Interviewer: The target is dynein light chain from Schistosomatidae, with this sequence: MSFGKAVVKNADMEPVMQEDAVQIAAVAREKYEVDKDIATYIKQHFDRKYGRTWHCIVGKQYGSDVSHEERSFIYFFLGDRAILLYKSG

The starting nanobody, numbered sequentially along its chain, is: EVQLVESGGGLVQPGGSLRLSCAASGFDFDYYFMSWVRQAPGKGLEWVATINSLGDVIDYVDSVKGRFTISRDNAKKSLYLQMNSLRAEDTAVYYCARISLLEGGKYYRGQGTLVTVSS

Modelled complex:
């Protein structure tokens, strides 16, 4: 397993939860090449562990503006991918 | 402070079994991926196995697949490695490790526990 560095750009999320997001994203990138599959893997982990409903976007370059629940938002880079993960139900 | 304490190593014959344990304290164990790494005499560290926070994503180095099982008990803040069908090449000091991607890949490990597989 490769241990890369994550760069958190913006977060409204508990630190241990941020670590979980980053680590599951690293696993997803190791398992999948397609950004949608990476996003699905991350979202499903968070739905299972923290309850519904999470949304995840993965890509190299994109803009975003979302409304999210309190303490349930992270935007970070892992290598060359920007990953947005937030809860909005 | 982060503390990881490995135990359960010992001398065992080829084909035998051992169960390693790791007691964790000083951090929210339930939220972290945990790993076993090992260091054979005169060699560098080798990653052995990783388990995610829920215990539902598990990966092993090819040389131990089918023989070793990583598991965790989040209530007891403990990590385990069941080692079956041990071989001489499994001889190493085994370390429990927590790796943080947010802290630049910072690496926390304990003192290690020695496993010797010998006739």
């Amino acid at each position: 397993m490769s241990f890369g560095k994550a760069v958190v750009k913006n977060a409204d999320m508990e630190p241990v939860m941020q670590e979980d997001a980053v680590q599951i994203a690293a696993v997803a990138r190791e398992k999948y090449e397609v950004d949608k599959d990476i996003a699905t893997y991350i979202k499903q982990h968070f739905d299972r562990k923290y309850g519904r409903t999470w949304h995840c976007i993965v890509g190299k370059q994109y803009g975003s503006d979302v409304s999210h629940e309190e303490r349930s938002f992270i935007y970070f880079f892992l290598g060359d991918r920007a990953i947005l993960l937030y809860k909005s139900g | 402070e982060v503390q990881l304490v490995e135990s359960g190593g010992g001398l065992v014959q080829p084909g035998g079994s051992l169960r390693l344990s790791c007691a964790a304290s000083g951090f929210d164990f339930d939220y972290y991926f945990m790993s076993w790494v090992r260091q054979a005499p005169g060699k560098g560290l080798e990653w052995v196995a990783t388990i995610n926070s829920l215990g539902d994503v598990i990966d092993y180095v090819d040389s131990v697949k089918g023989r070793f099982t990583i598991s965790r008990d989040n209530a007891k803040k403990s990590l385990y490695l069941q080692m079956n069908s041990l071989r001489a090449e499994d001889t190493a000091v085994y370390y429990c490790a927590r790796i943080s991607l947010l802290e630049g890949g910072k690496y926390y490990r304990g003192q290690g526990t020695l496993v010797t597989v010998s006739s």

Designer: All structures and binding outcomes here are computed predictions, and experiments might show something different.

Interviewer: How does L102N, in the binder's CDR3 loop, fare?

Designer: It comes out behind the starting design, our incumbent, in the prediction. A hydrophobic side chain becomes a polar amide, but neither version is placed reliably enough for contacts to explain the result.

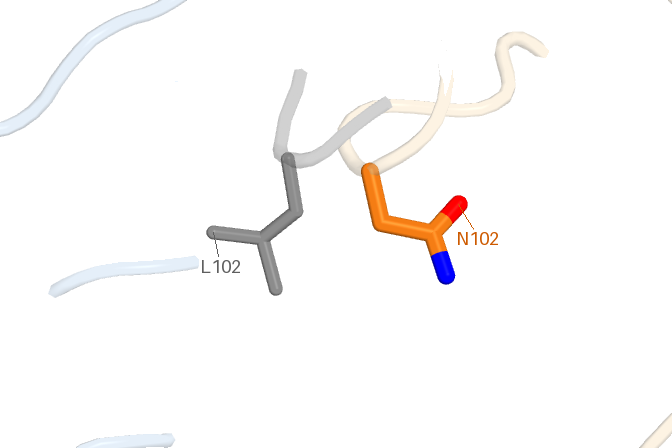
L102N, with the old binder overlaid on the new pose, the old side chain gray and the new orange; target residues, otherwise blue, are too distant to appear. The close-ups each come from a single predicted structure, whose polar contacts are dashed; the text goes by what most predictions agree on, which may be fewer bonds.

Interviewer: What about D30Y+L101D?

Designer: The pair falls behind. CDR1 trades a negative charge for an aromatic ring, while CDR3 gains a charge in place of leucine. The binding geometry is uncertain, and this candidate cannot separate the two effects.

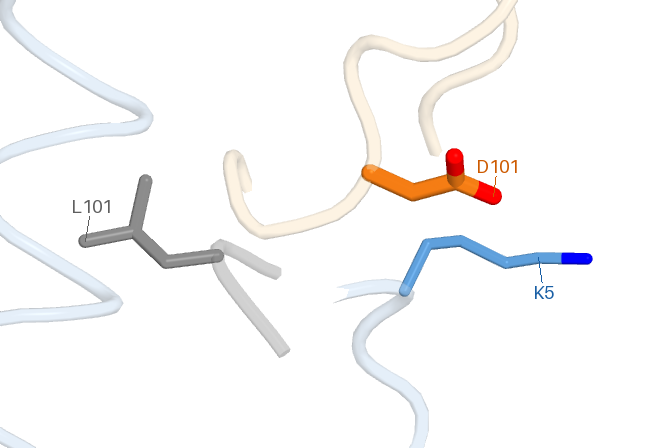
L101D with target Lys5, the old binder overlaid on the new pose.

Interviewer: And L102F?

Designer: The prediction puts it behind the incumbent. Phenylalanine keeps the position hydrophobic while adding a rigid ring, though without a dependable pose the cause stays open.

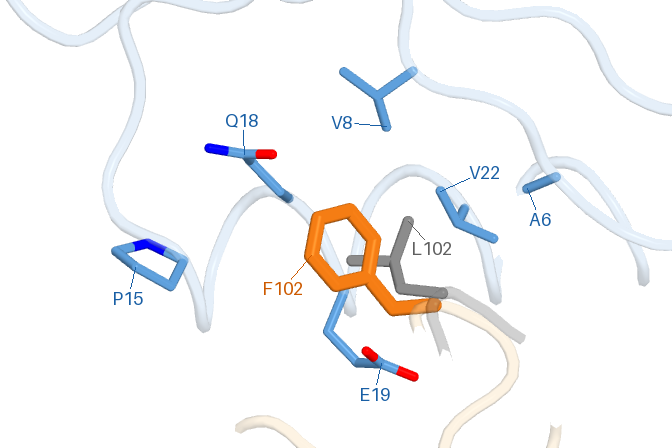
L102F among target residues including Val8, Gln18, Glu19 and Val22.

Interviewer: What does I99V do in CDR3?

Designer: It comes out about level, so the incumbent stays. Valine is a carbon shorter with the same branching near the backbone, and the binder's placement remains unresolved.

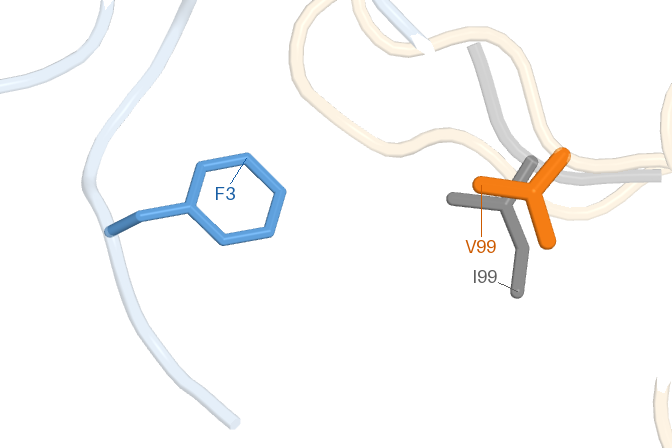
I99V beside target Phe3.

Interviewer: How about Y31W+T50W?

Designer: That candidate lands behind. It puts bulky tryptophans into CDR1 and CDR2, but there are no trustworthy contacts to show whether one or both are responsible.

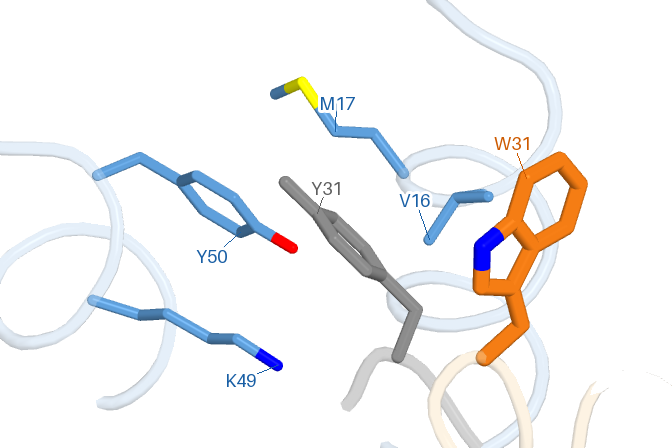
Y31W with target Val16, Met17, Lys49 and Tyr50.

Interviewer: Where does L102Y land?

Designer: Behind the incumbent, again with no settled pose. Tyrosine joins asparagine and phenylalanine in trailing leucine, which suggests a preference for an aliphatic side chain here.

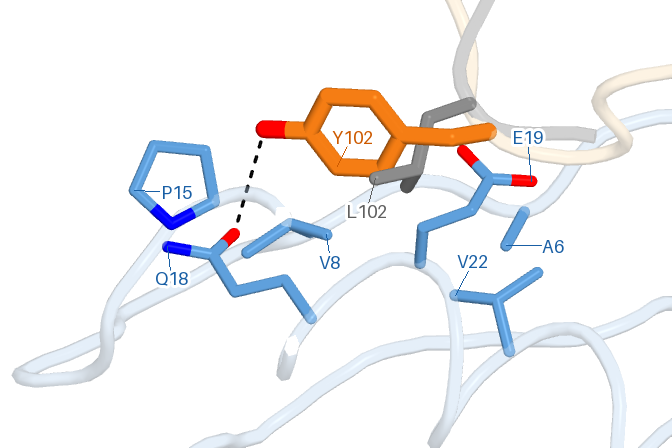
L102Y near target Val8, Gln18, Glu19 and Val22.

Interviewer: And L101D by itself?

Designer: It also trails in the prediction, so this mutation is unfavorable even without D30Y. A charge may be unwelcome where leucine offers a hydrophobic surface, but the geometry is too uncertain to confirm that.

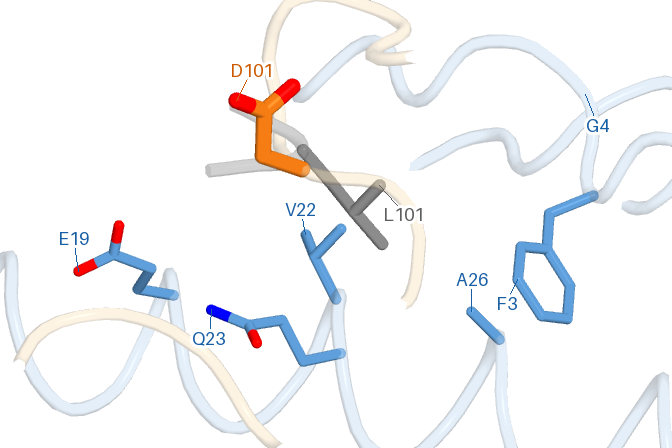
L101D with target residues including Phe3, Glu19, Val22 and Gln23.

Interviewer: What happens with N52D, in CDR2?

Designer: It comes out far ahead and becomes the incumbent. The binder now has a well-defined predicted pose, with its Asp52 resting against target His45, on a helix. Aspartate is about the size of asparagine but negatively charged, which may suit a region containing target His45 and Lys49. That contact alone hardly explains so large a gain.

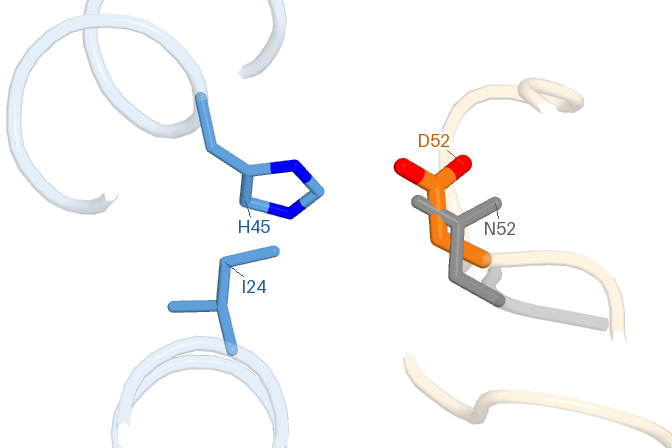
N52D with target Ile24 and His45.

Interviewer: With N52D carried forward, how does L102Y do?

Designer: It finishes behind. Binder Leu102 nestles against target Gln18, Glu19 and Val22, with a backbone hydrogen bond to Glu19, whereas tyrosine only grazes Glu19 and Val22. Binder Trp47 gains contact with target Met1, but binder Ser53 loses its hydrogen bonds to target His45 and Lys49. The ring probably fits this helix face poorly.

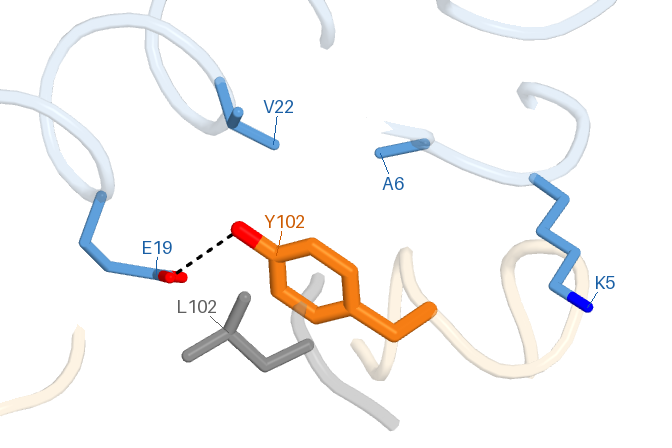
L102Y with target Lys5, Ala6, Glu19 and Val22, the old binder overlaid on the new pose.

Interviewer: And L102I?

Designer: This one moves ahead and is the new incumbent. Isoleucine keeps the packing against target Gln18, Glu19 and Val22 and also reaches Val8 on a target strand, although the backbone hydrogen bond goes. Its different branching seems to suit the space between helix and strand. Other contacts rearrange too, with binder Tyr32, Phe33 and Val57 picking up target Val16, Asp20 and Val27, respectively.

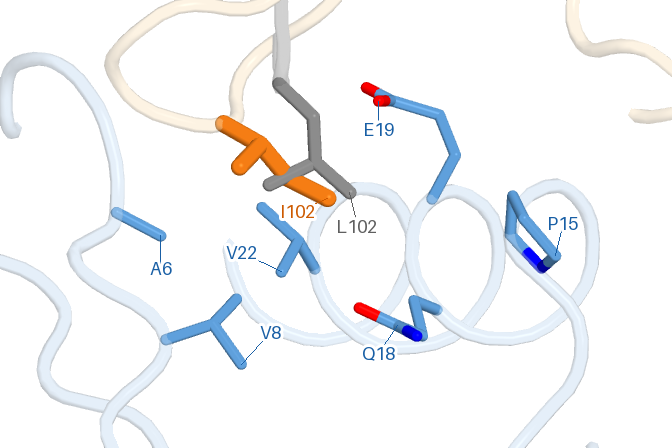
L102I among target Val8, Gln18, Glu19 and Val22.

Interviewer: What does S53D do in CDR2?

Designer: It drops behind in the prediction. Binder Ser53 hydrogen-bonds to target Lys49; aspartate makes a salt bridge there and a hydrogen bond to target His45. However, it also sits near target Asp20, and repulsion between those acids may outweigh the gains.

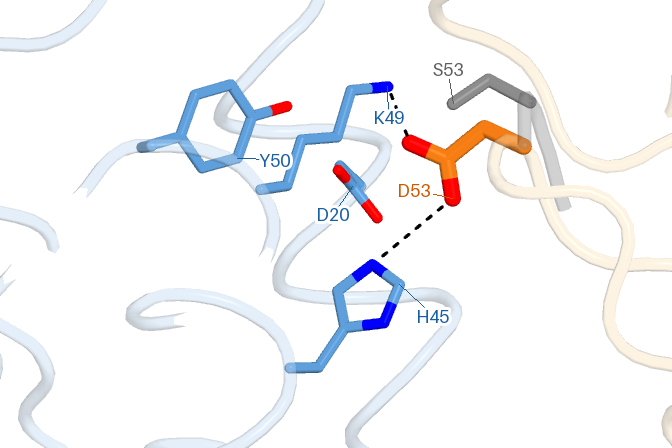
S53D with target Asp20, His45, Lys49 and Tyr50.

Interviewer: How does Y32P+I102V compare?

Designer: It comes out far behind. In CDR1, proline gives up the tyrosine's contact with target Val16 and may constrain the loop. In CDR3, the shorter valine keeps target Glu19 and Val22 but loses Val8 and Gln18. Either loss of packing could matter, and the effects are not separated.

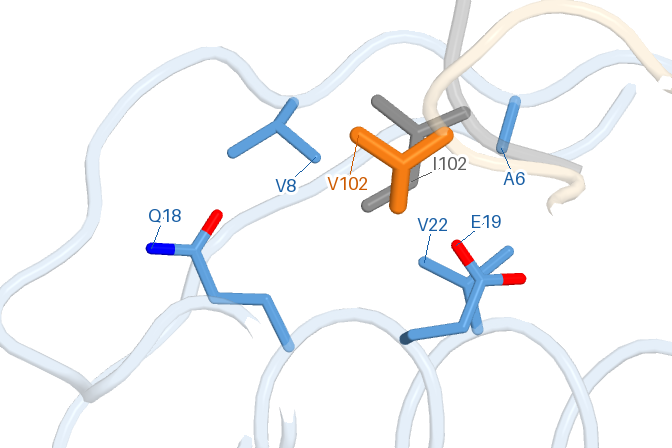
I102V with target Ala6, Val8, Gln18, Glu19 and Val22.

Interviewer: What about L54G+Y107D?

Designer: The pair pulls ahead, and both mutations join the incumbent. Glycine removes the CDR2 leucine's contact with target Lys49. In CDR3, Tyr107 has no lasting contact, while its replacement just brushes target Lys5. Added loop freedom or a mild charge attraction might help, but the contacts explain little, and neither mutation can take the credit alone.

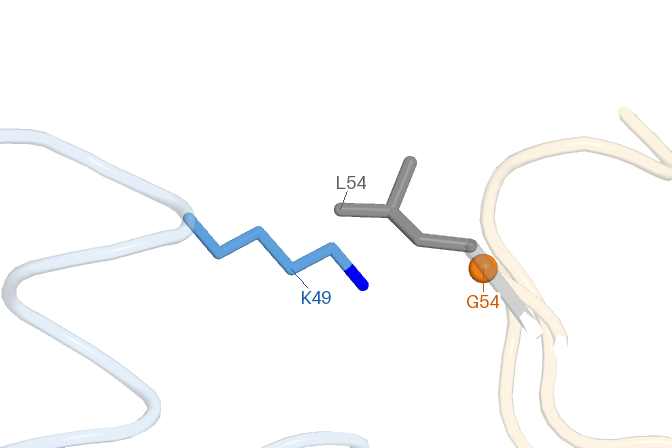
L54G beside target Lys49.

Interviewer: And the charge reversal D59R, in CDR2?

Designer: The prediction is roughly a tie, so the binder keeps Asp59. That aspartate lies near the similarly charged target Glu30, whereas arginine forms a salt bridge with it and leans on target Val27. The chemistry looks more complementary, and the contacts do not explain why it brings no advantage.

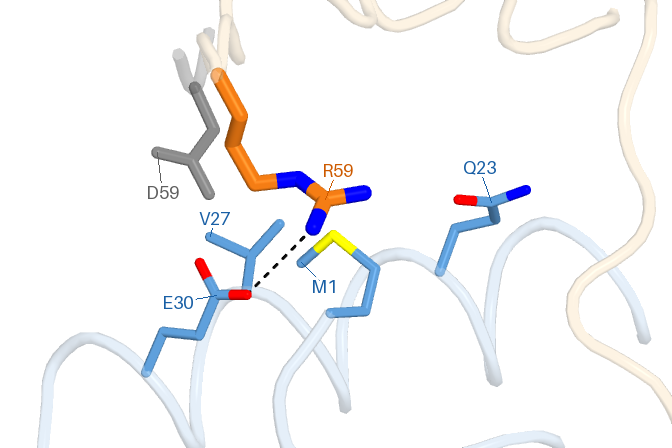
D59R with target Met1, Gln23, Val27 and Glu30.

Interviewer: How does I102F fare?

Designer: It falls far behind the incumbent. Phenylalanine touches the same target residues as isoleucine: Val8, Gln18, Glu19 and Val22. Nearby, binder Leu101 gains target Val22, while binder Glu103 loses its packing against target Lys5. Those changes seem small for such a drop, so I infer that shape matters beyond which residues touch.

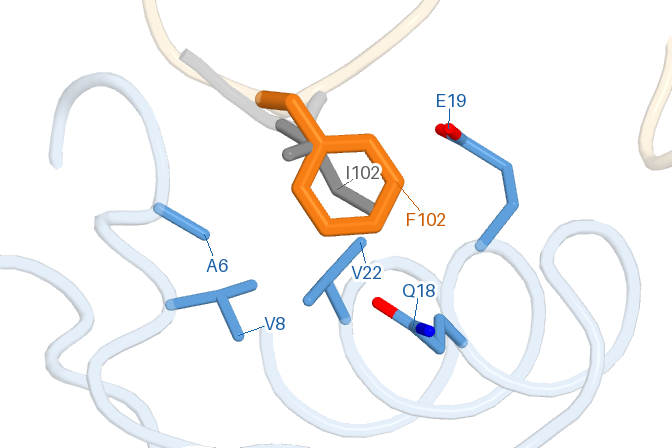
I102F among target Ala6, Val8, Gln18, Glu19 and Val22.

Interviewer: What happens with S100Y+I102Y?

Designer: The prediction places it far behind. Binder Ser100 has a hydrogen bond to target Glu19 and a backbone hydrogen bond to target Lys5, but tyrosine there holds no stable contact. Binder Tyr102 keeps only target Val8 and Val22, and the whole binder repositions. The rings may be too bulky for this stretch of CDR3, though their individual shares are unknown.

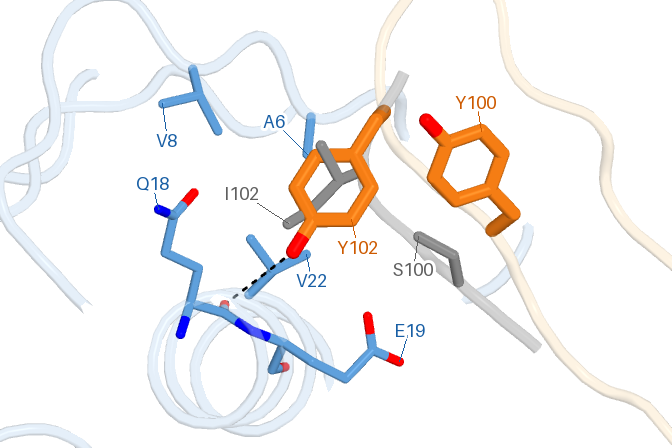
S100Y+I102Y with target Ala6, Val8, Gln18, Glu19 and Val22.

Interviewer: And D52R?

Designer: It runs about even, leaving the incumbent in place. Binder Asp52 by now only skims target His45. Arginine instead forms a salt bridge with target Glu30 in an altered pose, where binder Asp28 pairs with target Lys49 and binder Tyr32 and Phe33 lose contacts. A negative charge at position 52 therefore seems dispensable if the binder can settle differently.

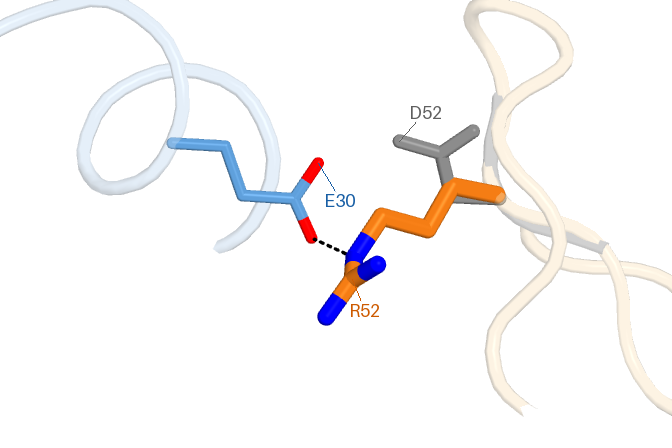
D52R with target Glu30, the old binder overlaid on the new pose.

Interviewer: Which candidate is best overall?

Designer: The one carrying N52D+L54G+L102I+Y107D, which comes out far ahead of the start and has a confidently predicted interface. Its sequence is: EVQLVESGGGLVQPGGSLRLSCAASGFDFDYYFMSWVRQAPGKGLEWVATIDSGGDVIDYVDSVKGRFTISRDNAKKSLYLQMNSLRAEDTAVYYCARISLIEGGKDYRGQGTLVTVSS

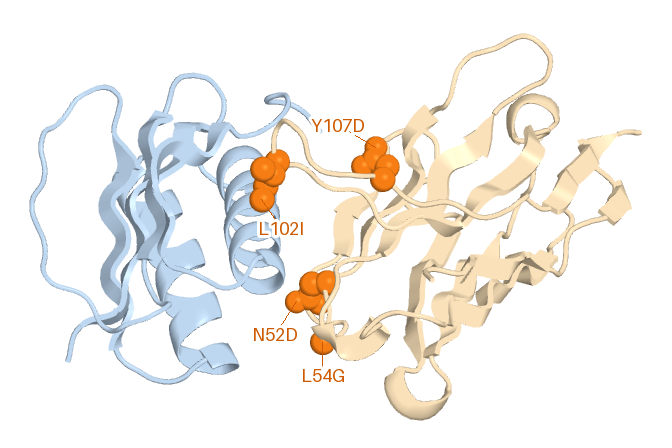
The final complex, with the target pale blue, the binder pale orange and the side chains that differ from the start as orange spheres.

Interviewer: What does this target want from a binder?

Designer: The predictions favor a CDR3 lying between the target's N-terminal segment and the helix bearing Glu19. Binder Leu101 and Glu103 pair their backbones with that of target Ala6, and binder Ile99 makes a backbone hydrogen bond to target Gln23. The favored side chains are isoleucine or valine at 99, a small hydrogen-bonding serine at 100, a hydrophobic leucine at 101, and isoleucine at 102, spanning target Val8 and Val22.

The other loops cover the target's helices. The binder's aromatic Tyr32 meets target Val16, and its Phe33 meets target Asp20, Gln23 and Ile24. Binder Val57 adds hydrophobic contact with target Ile24 and Val27, while the binder's neutral Ser53 hydrogen-bonds to target Lys49. At binder position 52, aspartate is strongly favored over asparagine, with arginine comparable to aspartate in another pose. Binder Gly54 and Asp107 are supported only as a pair.

The predictions disfavor aromatic rings or asparagine at binder position 102, aspartate at 53 or 101, and the combinations Y31W+T50W and Y32P+I102V. An added salt bridge is not enough to improve predicted binding at 53 or 59, so judge a charge by its whole neighborhood.